# Binder mutations at a uracil-DNA glycosylase-like surface

The target was a bacterial uracil-DNA glycosylase-like domain-containing protein.

Target sequence: MTQLIDLLEDVRACRLCESHLPLGPRPVVQAGQGARLLIVGQAPGTRVHETGIPWNDPSGDRLRDWLQVGRETFYDESQIAIIPMGLCYPGRGKGGDLPPRPECAPQWHGPLLAELPNLRLTLLVGRYAQRFYLAKPGKTLTDTVRHFARALDQGFFPLPHPSPRNRLWLQQRPWFEEEVVPELRKQVASALQKAADG

Starting minibinder: SILDALAEKFYEMLDKFLLNPEKYEDKLKEAYNKFMDEAGDNEKTKKYQKEIKDLMKKILSDKYDPSELYLLAEEVVEAAERIKKKYQ

Predicted starting complex, target first:
Amino acid sequence: MTQLIDLLEDVRACRLCESHLPLGPRPVVQAGQGARLLIVGQAPGTRVHETGIPWNDPSGDRLRDWLQVGRETFYDESQIAIIPMGLCYPGRGKGGDLPPRPECAPQWHGPLLAELPNLRLTLLVGRYAQRFYLAKPGKTLTDTVRHFARALDQGFFPLPHPSPRNRLWLQQRPWFEEEVVPELRKQVASALQKAADG
Amino acid sequence: SILDALAEKFYEMLDKFLLNPEKYEDKLKEAYNKFMDEAGDNEKTKKYQKEIKDLMKKILSDKYDPSELYLLAEEVVEAAERIKKKYQ
């Protein structure tokens, strides 16, 4: 029984952005006190909104492949916390989803992180997470991801968003899968490793 | 330089717009216009100015999702950096 359980009740009852949300508030979040890895993404898409299950879409399939983490581990809140920049589906413009609501992360990320004392690594998936968490992000997404070691010194690992819409970016940058993903997998495995038995 | 300072302001407003379009659209347009006005009629940079104009139309159109918008914004920054390098 922790303050985290009470906090998550407040988070899940949030209606701060209600007037802006075409499908209404439905915060999507996963957090347990024992979590050692935090994944910060953009916001739920429509499939995630409909199911309430974080990353339950093709982007999530690619993310789990990059991390080399199966669904059982990915959805185990005692190991992995999942807290997007916007917890609710933000709506859709003419051709794509709207950005995460700007009110959301300032309202909830601080309180939530205060209740997660065991985090060893935070993944910053996409530019929105990177701009929020990194004091000196690179000038571009490419620069930030290419020089991930700078962020890793501070416990962060920046990633491009795994959306299928970004396939060209990935194809033009083979160094990501050849050089960045192997180090990502090493860092994730290390973060999720249980402490040695004493 | 004056162009470098205007570029940095342009990049700042672009990032803020992507995070909060409702608050920063007018500020982005202002910073964009100041940068492009300072770049001026310059045959060495005309190609990149055209690229930036086309990219800004896409960014302001709301046709693209957030992850795509950051990739378009990256192209703007790259083109603007090329203008800076060729600017006398």

All structures and binding effects described here were computed, not measured.

## Helices 1 and 4 beside the target's basic residues

The first trial, Y70E in helix 4, scored about level with the starting design, which remained the parent, the best design so far. The binder's Tyr70 had rested against target Arg127 and Tyr128. Glutamate kept only the Arg127 contact, while binder Leu18 also came to touch that arginine. The aromatic ring thus appeared dispensable.

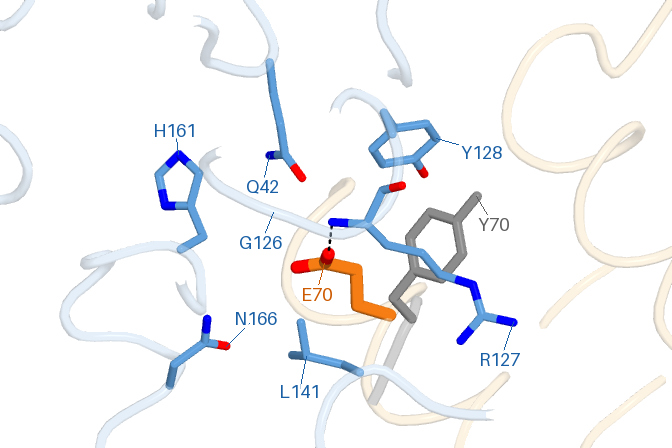
Y70E is shown with the old side chain in gray, the new one in orange, and target residues including Arg127 and Tyr128 in blue. Only one of the repeated predictions is pictured each time, with dashes for its possible hydrogen bonds; the description keeps to bonds found in a majority of the models.

D15Y, in helix 1, was predicted to bind much more weakly and was discarded. The binder's Asp15 had formed salt bridges with target Arg127 and Arg131, whereas the variant could not be placed reliably. A bulky aromatic ring was probably a poor substitute for a compact polar group beside these arginines.

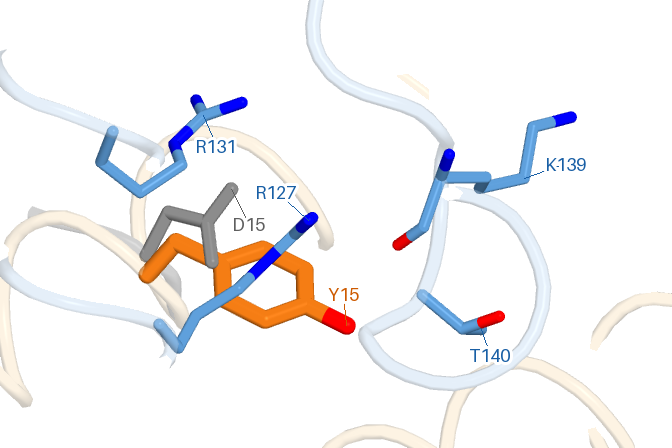
The D15Y variant is laid onto the parent's pose beside target Arg127 and Arg131.

Y11D, also in helix 1, was inferior by the score and was dropped. The binder's Tyr11 had lain against target Lys139. Although aspartate can pair with lysine, the variant's position was too uncertain to show any such pairing, so the cause of the decline remained unclear.

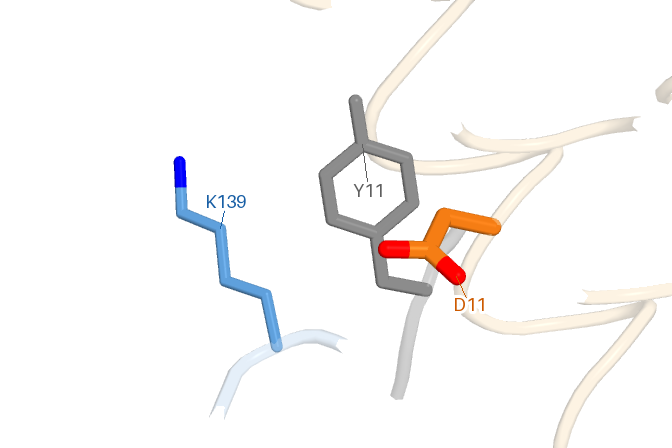
Y11D is shown with target Lys139.

## The target's Thr140–Thr142 segment and Arg127–Arg131 helix

Shortening an acidic side chain in helix 4 with E74D gave what was expected to be a stronger binder, and it became the parent. Glu74 had hydrogen-bonded to target Thr140 and Thr142, including the latter's backbone. Asp74 kept the Thr142 bonds and still touched Thr140, but now also contacted Leu141 and bonded to its backbone. The shorter carboxylate plausibly fitted the backbone amides at the start of this target helix better. Elsewhere, a backbone hydrogen bond between binder Asp62 and target Lys94 was lost.

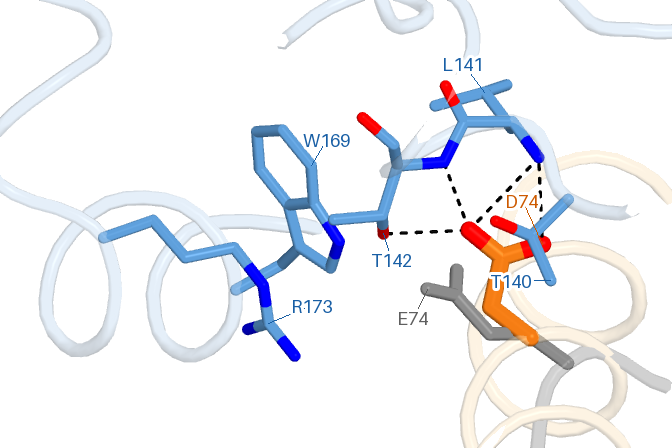
E74D is shown against target Thr140, Leu141 and Thr142.

L18R, in helix 1, was expected to hurt badly and was not kept. The backbone hydrogen bond from this position to target Tyr128 survived, but the new arginine sat close to target Arg127, suggesting charge repulsion. Binder Pro66 also lost contact with target Leu98 and Pro99. A salt bridge from binder Asp15 to Arg127, absent from the parent's model, reappeared without making up the loss.

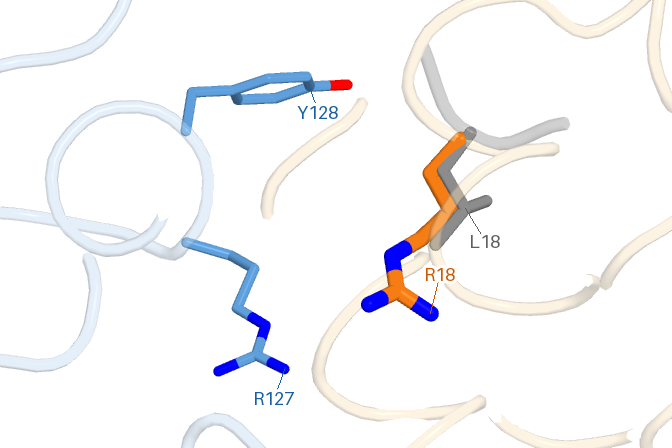
L18R is shown beside target Arg127 and Tyr128.

With D74H, the design was far inferior by the score, so aspartate stayed. No dependable binding arrangement emerged. Histidine is larger and mostly neutral, and it presumably could not reproduce the carboxylate's hydrogen bonds to target Leu141 and Thr142.

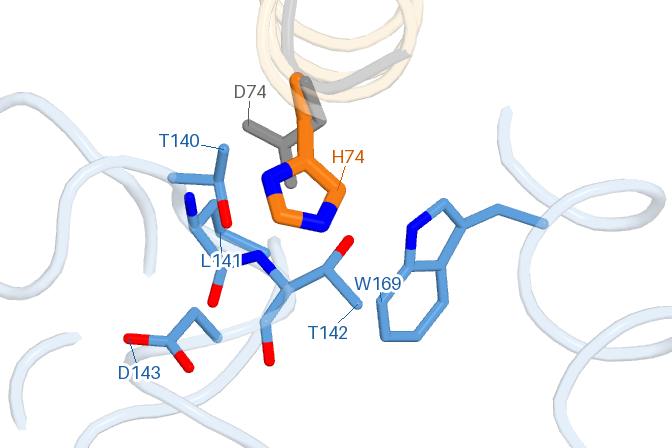
The D74H variant is overlaid on the parent's pose near target Thr140, Leu141 and Thr142.

The D15L trial produced what was expected to be a much weaker binder, and it was set aside. In the parent, Asp15 lay against target Arg131 and formed a salt bridge with it. The variant had no trustworthy placement, but leucine, like tyrosine before it, would have put a hydrophobic surface where the arginines seemed to favor a polar partner.

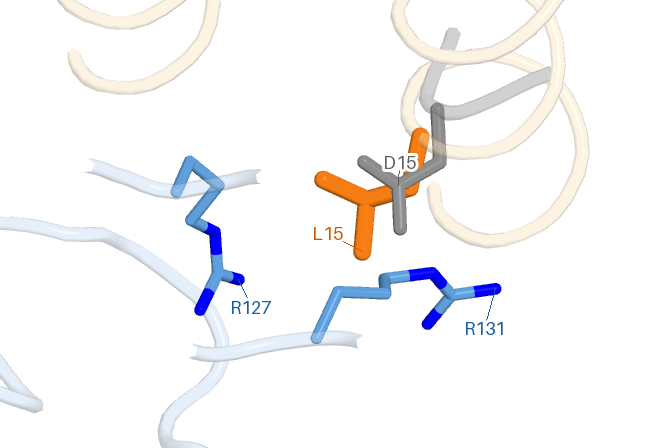
L15, the leucine introduced by D15L, is shown with target Arg127 and Arg131.

L18I left predicted binding essentially unchanged, and the parent kept leucine. Isoleucine preserved the backbone bond to target Tyr128 and added packing against it, and binder Asp15 again paired with target Arg127. These extra contacts brought no clear advantage.

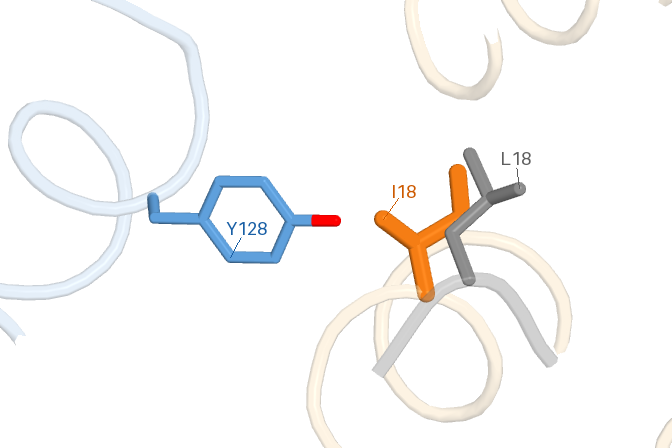
L18I is shown next to target Tyr128.

## Helix 4 and the surface around target Tyr128

P66N, at the start of helix 4, was predicted to bind more weakly and was rejected. The binder's Pro66 had nestled among target Asp97, Leu98, Pro99 and Tyr128. Asparagine still touched Pro99 and Tyr128, and made hydrogen bonds to Tyr128 and the backbone of Asp97 and Leu98. Binder Tyr70 meanwhile left Tyr128 and bonded to the backbone of target His161. Polar groups must shed water to make such bonds, which may have been a poor trade for proline's rigid, nonpolar ring.

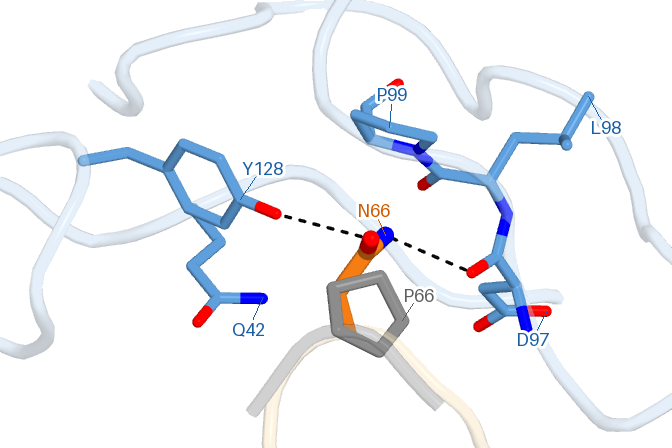
P66N is shown among target Asp97, Leu98, Pro99 and Tyr128.

Swapping acid for amide with D74N was expected to hurt severely, and the parent stood. The variant could not be positioned with confidence. Because asparagine is nearly the size of aspartate, the result suggested that negative charge, as well as shape, mattered beside the backbone of target Leu141 and Thr142.

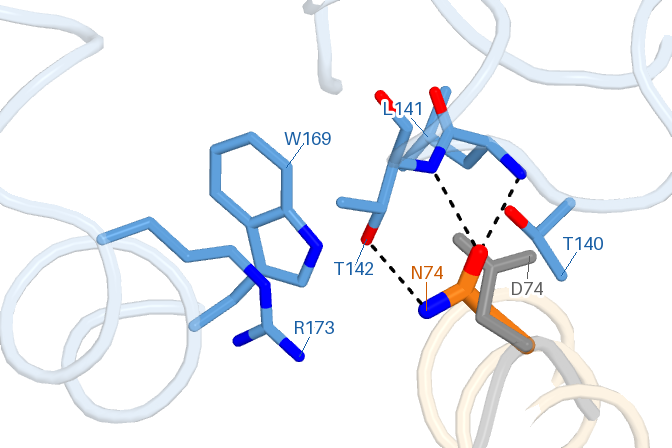
D74N is shown near target Thr140, Leu141 and Thr142.

L18F came out inferior by the score and went no further. Like isoleucine, phenylalanine kept the backbone bond to target Tyr128 and leaned against that residue. The contacts did not explain the different outcomes, though the larger ring may have been harder to accommodate.

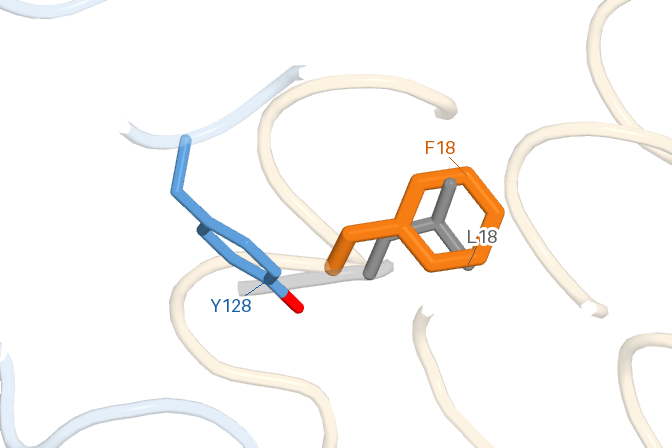
L18F is shown alongside target Tyr128.

The Y70Q variant was predicted to bind more tightly and became the new parent. Where tyrosine had lain against target Arg127 and Tyr128, glutamine hydrogen-bonded to Gln42 and the Arg127 backbone while touching Arg127 and Leu141. Binder Asp15 also regained its salt bridge to Arg127. Glutamine's amide can donate hydrogen bonds, which may explain why it helped where the similarly sized glutamate, tried on an earlier parent, had not.

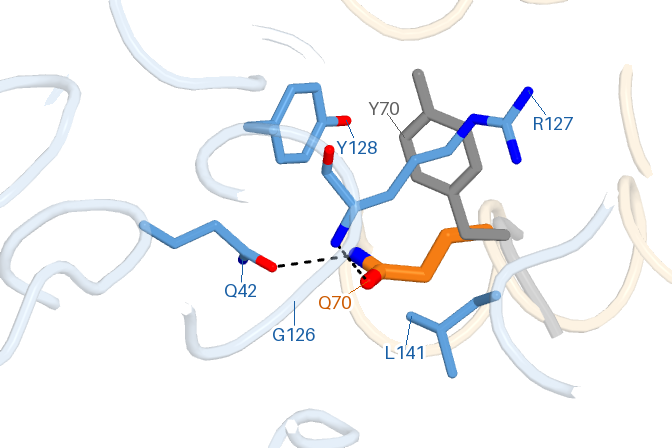
Y70Q is shown with target Gln42, Arg127, Tyr128 and Leu141.

L19D, at the end of helix 1, was superior by the score and was carried forward. The binder's Leu19 had touched target Tyr128, whereas aspartate formed a salt bridge with Arg127. Binder Glu81 also paired with target Lys139, although binder Asp65 and Pro66 lost contact with target Gly96 and Leu98, respectively. A better charge match with this basic surface was the likely benefit.

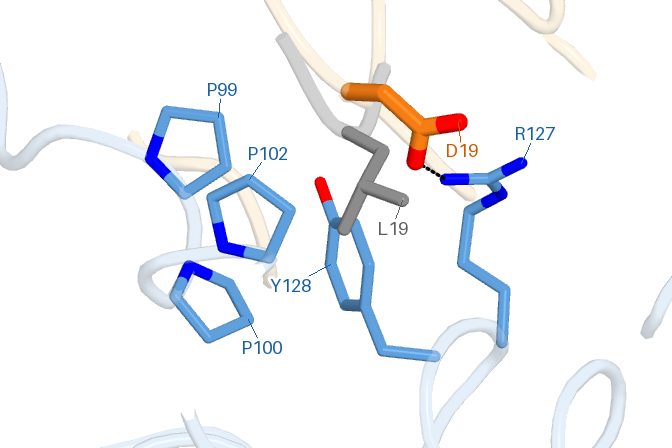
L19D is shown near target Pro99, Arg127 and Tyr128.

P66R was expected to make a weaker binder, so proline was retained. In this parent, Pro66 touched target Asp97 and Tyr128. Arginine reached Gln42, Pro99 and Tyr128 and bonded to the Asp97 backbone. New contacts appeared elsewhere too, but binder Asp62 lost its hold on target Lys94 and Gly95, and binder Ser67 lost its backbone bond to target Asn166. Together with P66N, this suggested that proline helped set the local geometry.

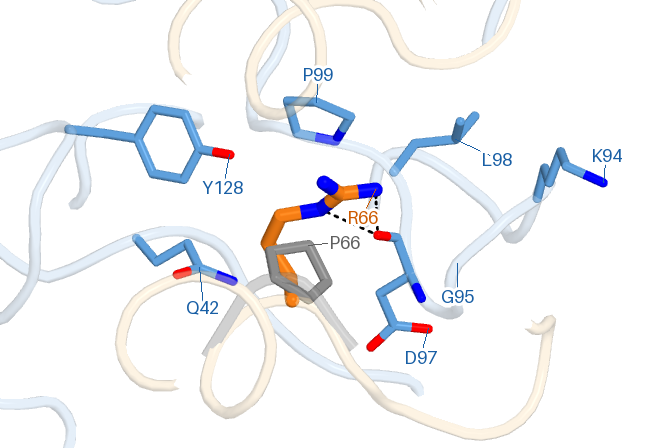
P66R is shown among target Gln42, Asp97, Pro99 and Tyr128.

## The middle of helix 1 and the target's His161 loop

D15Q made little difference to the score and was not adopted. Glutamine replaced the salt bridges to target Arg127 and Arg131 with a hydrogen bond to Arg127, and still rested against Arg131. Set beside the tyrosine and leucine results, this implied that a suitable polar group mattered more than charge itself. However, this parent also had Asp19, which may have cushioned the loss.

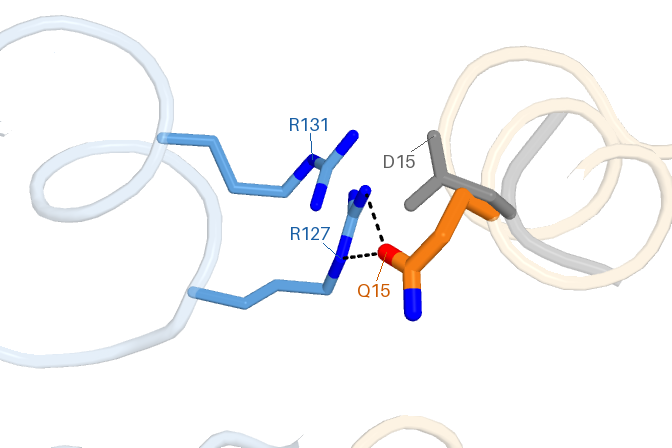
D15Q is shown with target Arg127 and Arg131.

Y11H was predicted to bind about as well as the parent, which kept tyrosine. Both rings only grazed target Lys139. The earlier penalty for aspartate may therefore have reflected its charge or its effect on the binder's helix more than a lost contact.

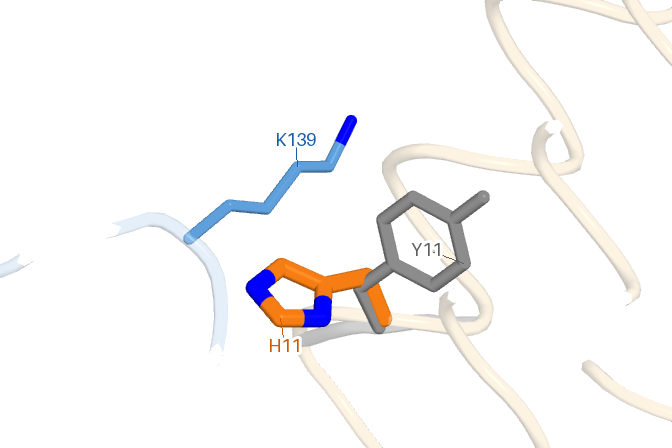
Y11H is shown beside target Lys139.

S67K, in helix 4, was expected to hurt and was left out. Lysine kept serine's contact with target His161 and its backbone bond to Asn166, and also reached Ser163, while binder Asp65 regained contact with target Gly96. These contacts did not account for the decline, although confining a long, charged side chain could have been costly.

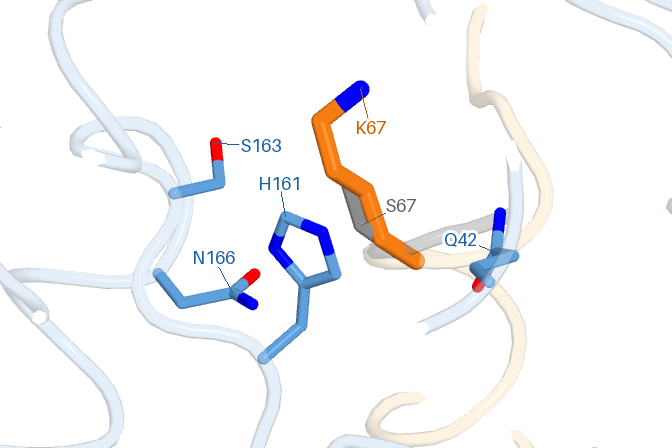
S67K is shown near target His161, Ser163 and Asn166.

## The whole interface

The best design combined E74D, Y70Q and L19D. It was far superior to the start by the score, and its interface was predicted with confidence.

Final sequence: SILDALAEKFYEMLDKFLDNPEKYEDKLKEAYNKFMDEAGDNEKTKKYQKEIKDLMKKILSDKYDPSELQLLADEVVEAAERIKKKYQ

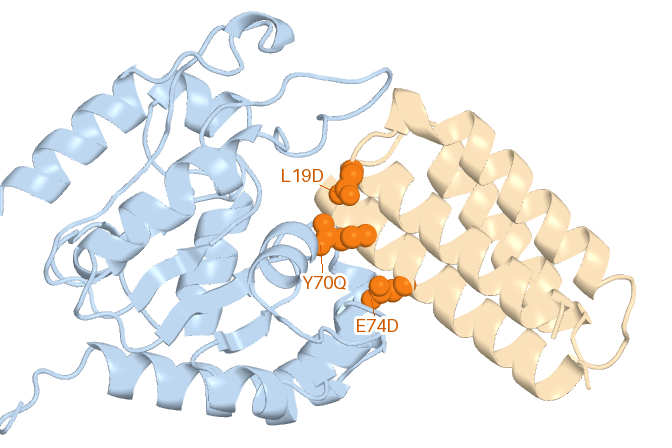
The final complex is shown with the target in pale blue, the binder in pale orange, and the side chains changed by L19D, Y70Q and E74D as orange spheres.

The predictions favored a binder that met the target's exposed backbone and basic side chains with well-fitted polar groups. On helix 4, position 74 called for aspartate against target Leu141 and Thr142, and position 70 did best with glutamine reaching Gln42 and the Arg127 backbone. Proline was preferred at 66 and serine at 67. Binder Glu68 with target Arg165, and binder Leu71 with target Asn166 and Trp169, extended this face but were never varied.

On helix 1, the predictions favored aspartate at 19 and aspartate or glutamine at 15, facing the target's Arg127 and Arg131 patch. Leucine or isoleucine suited 18, and tyrosine or histidine suited 11. They disfavored histidine or asparagine at 74, hydrophobic side chains at 15, aspartate at 11, phenylalanine at 18, asparagine at 66, and long basic side chains at 18, 66 or 67, even where these made new contacts.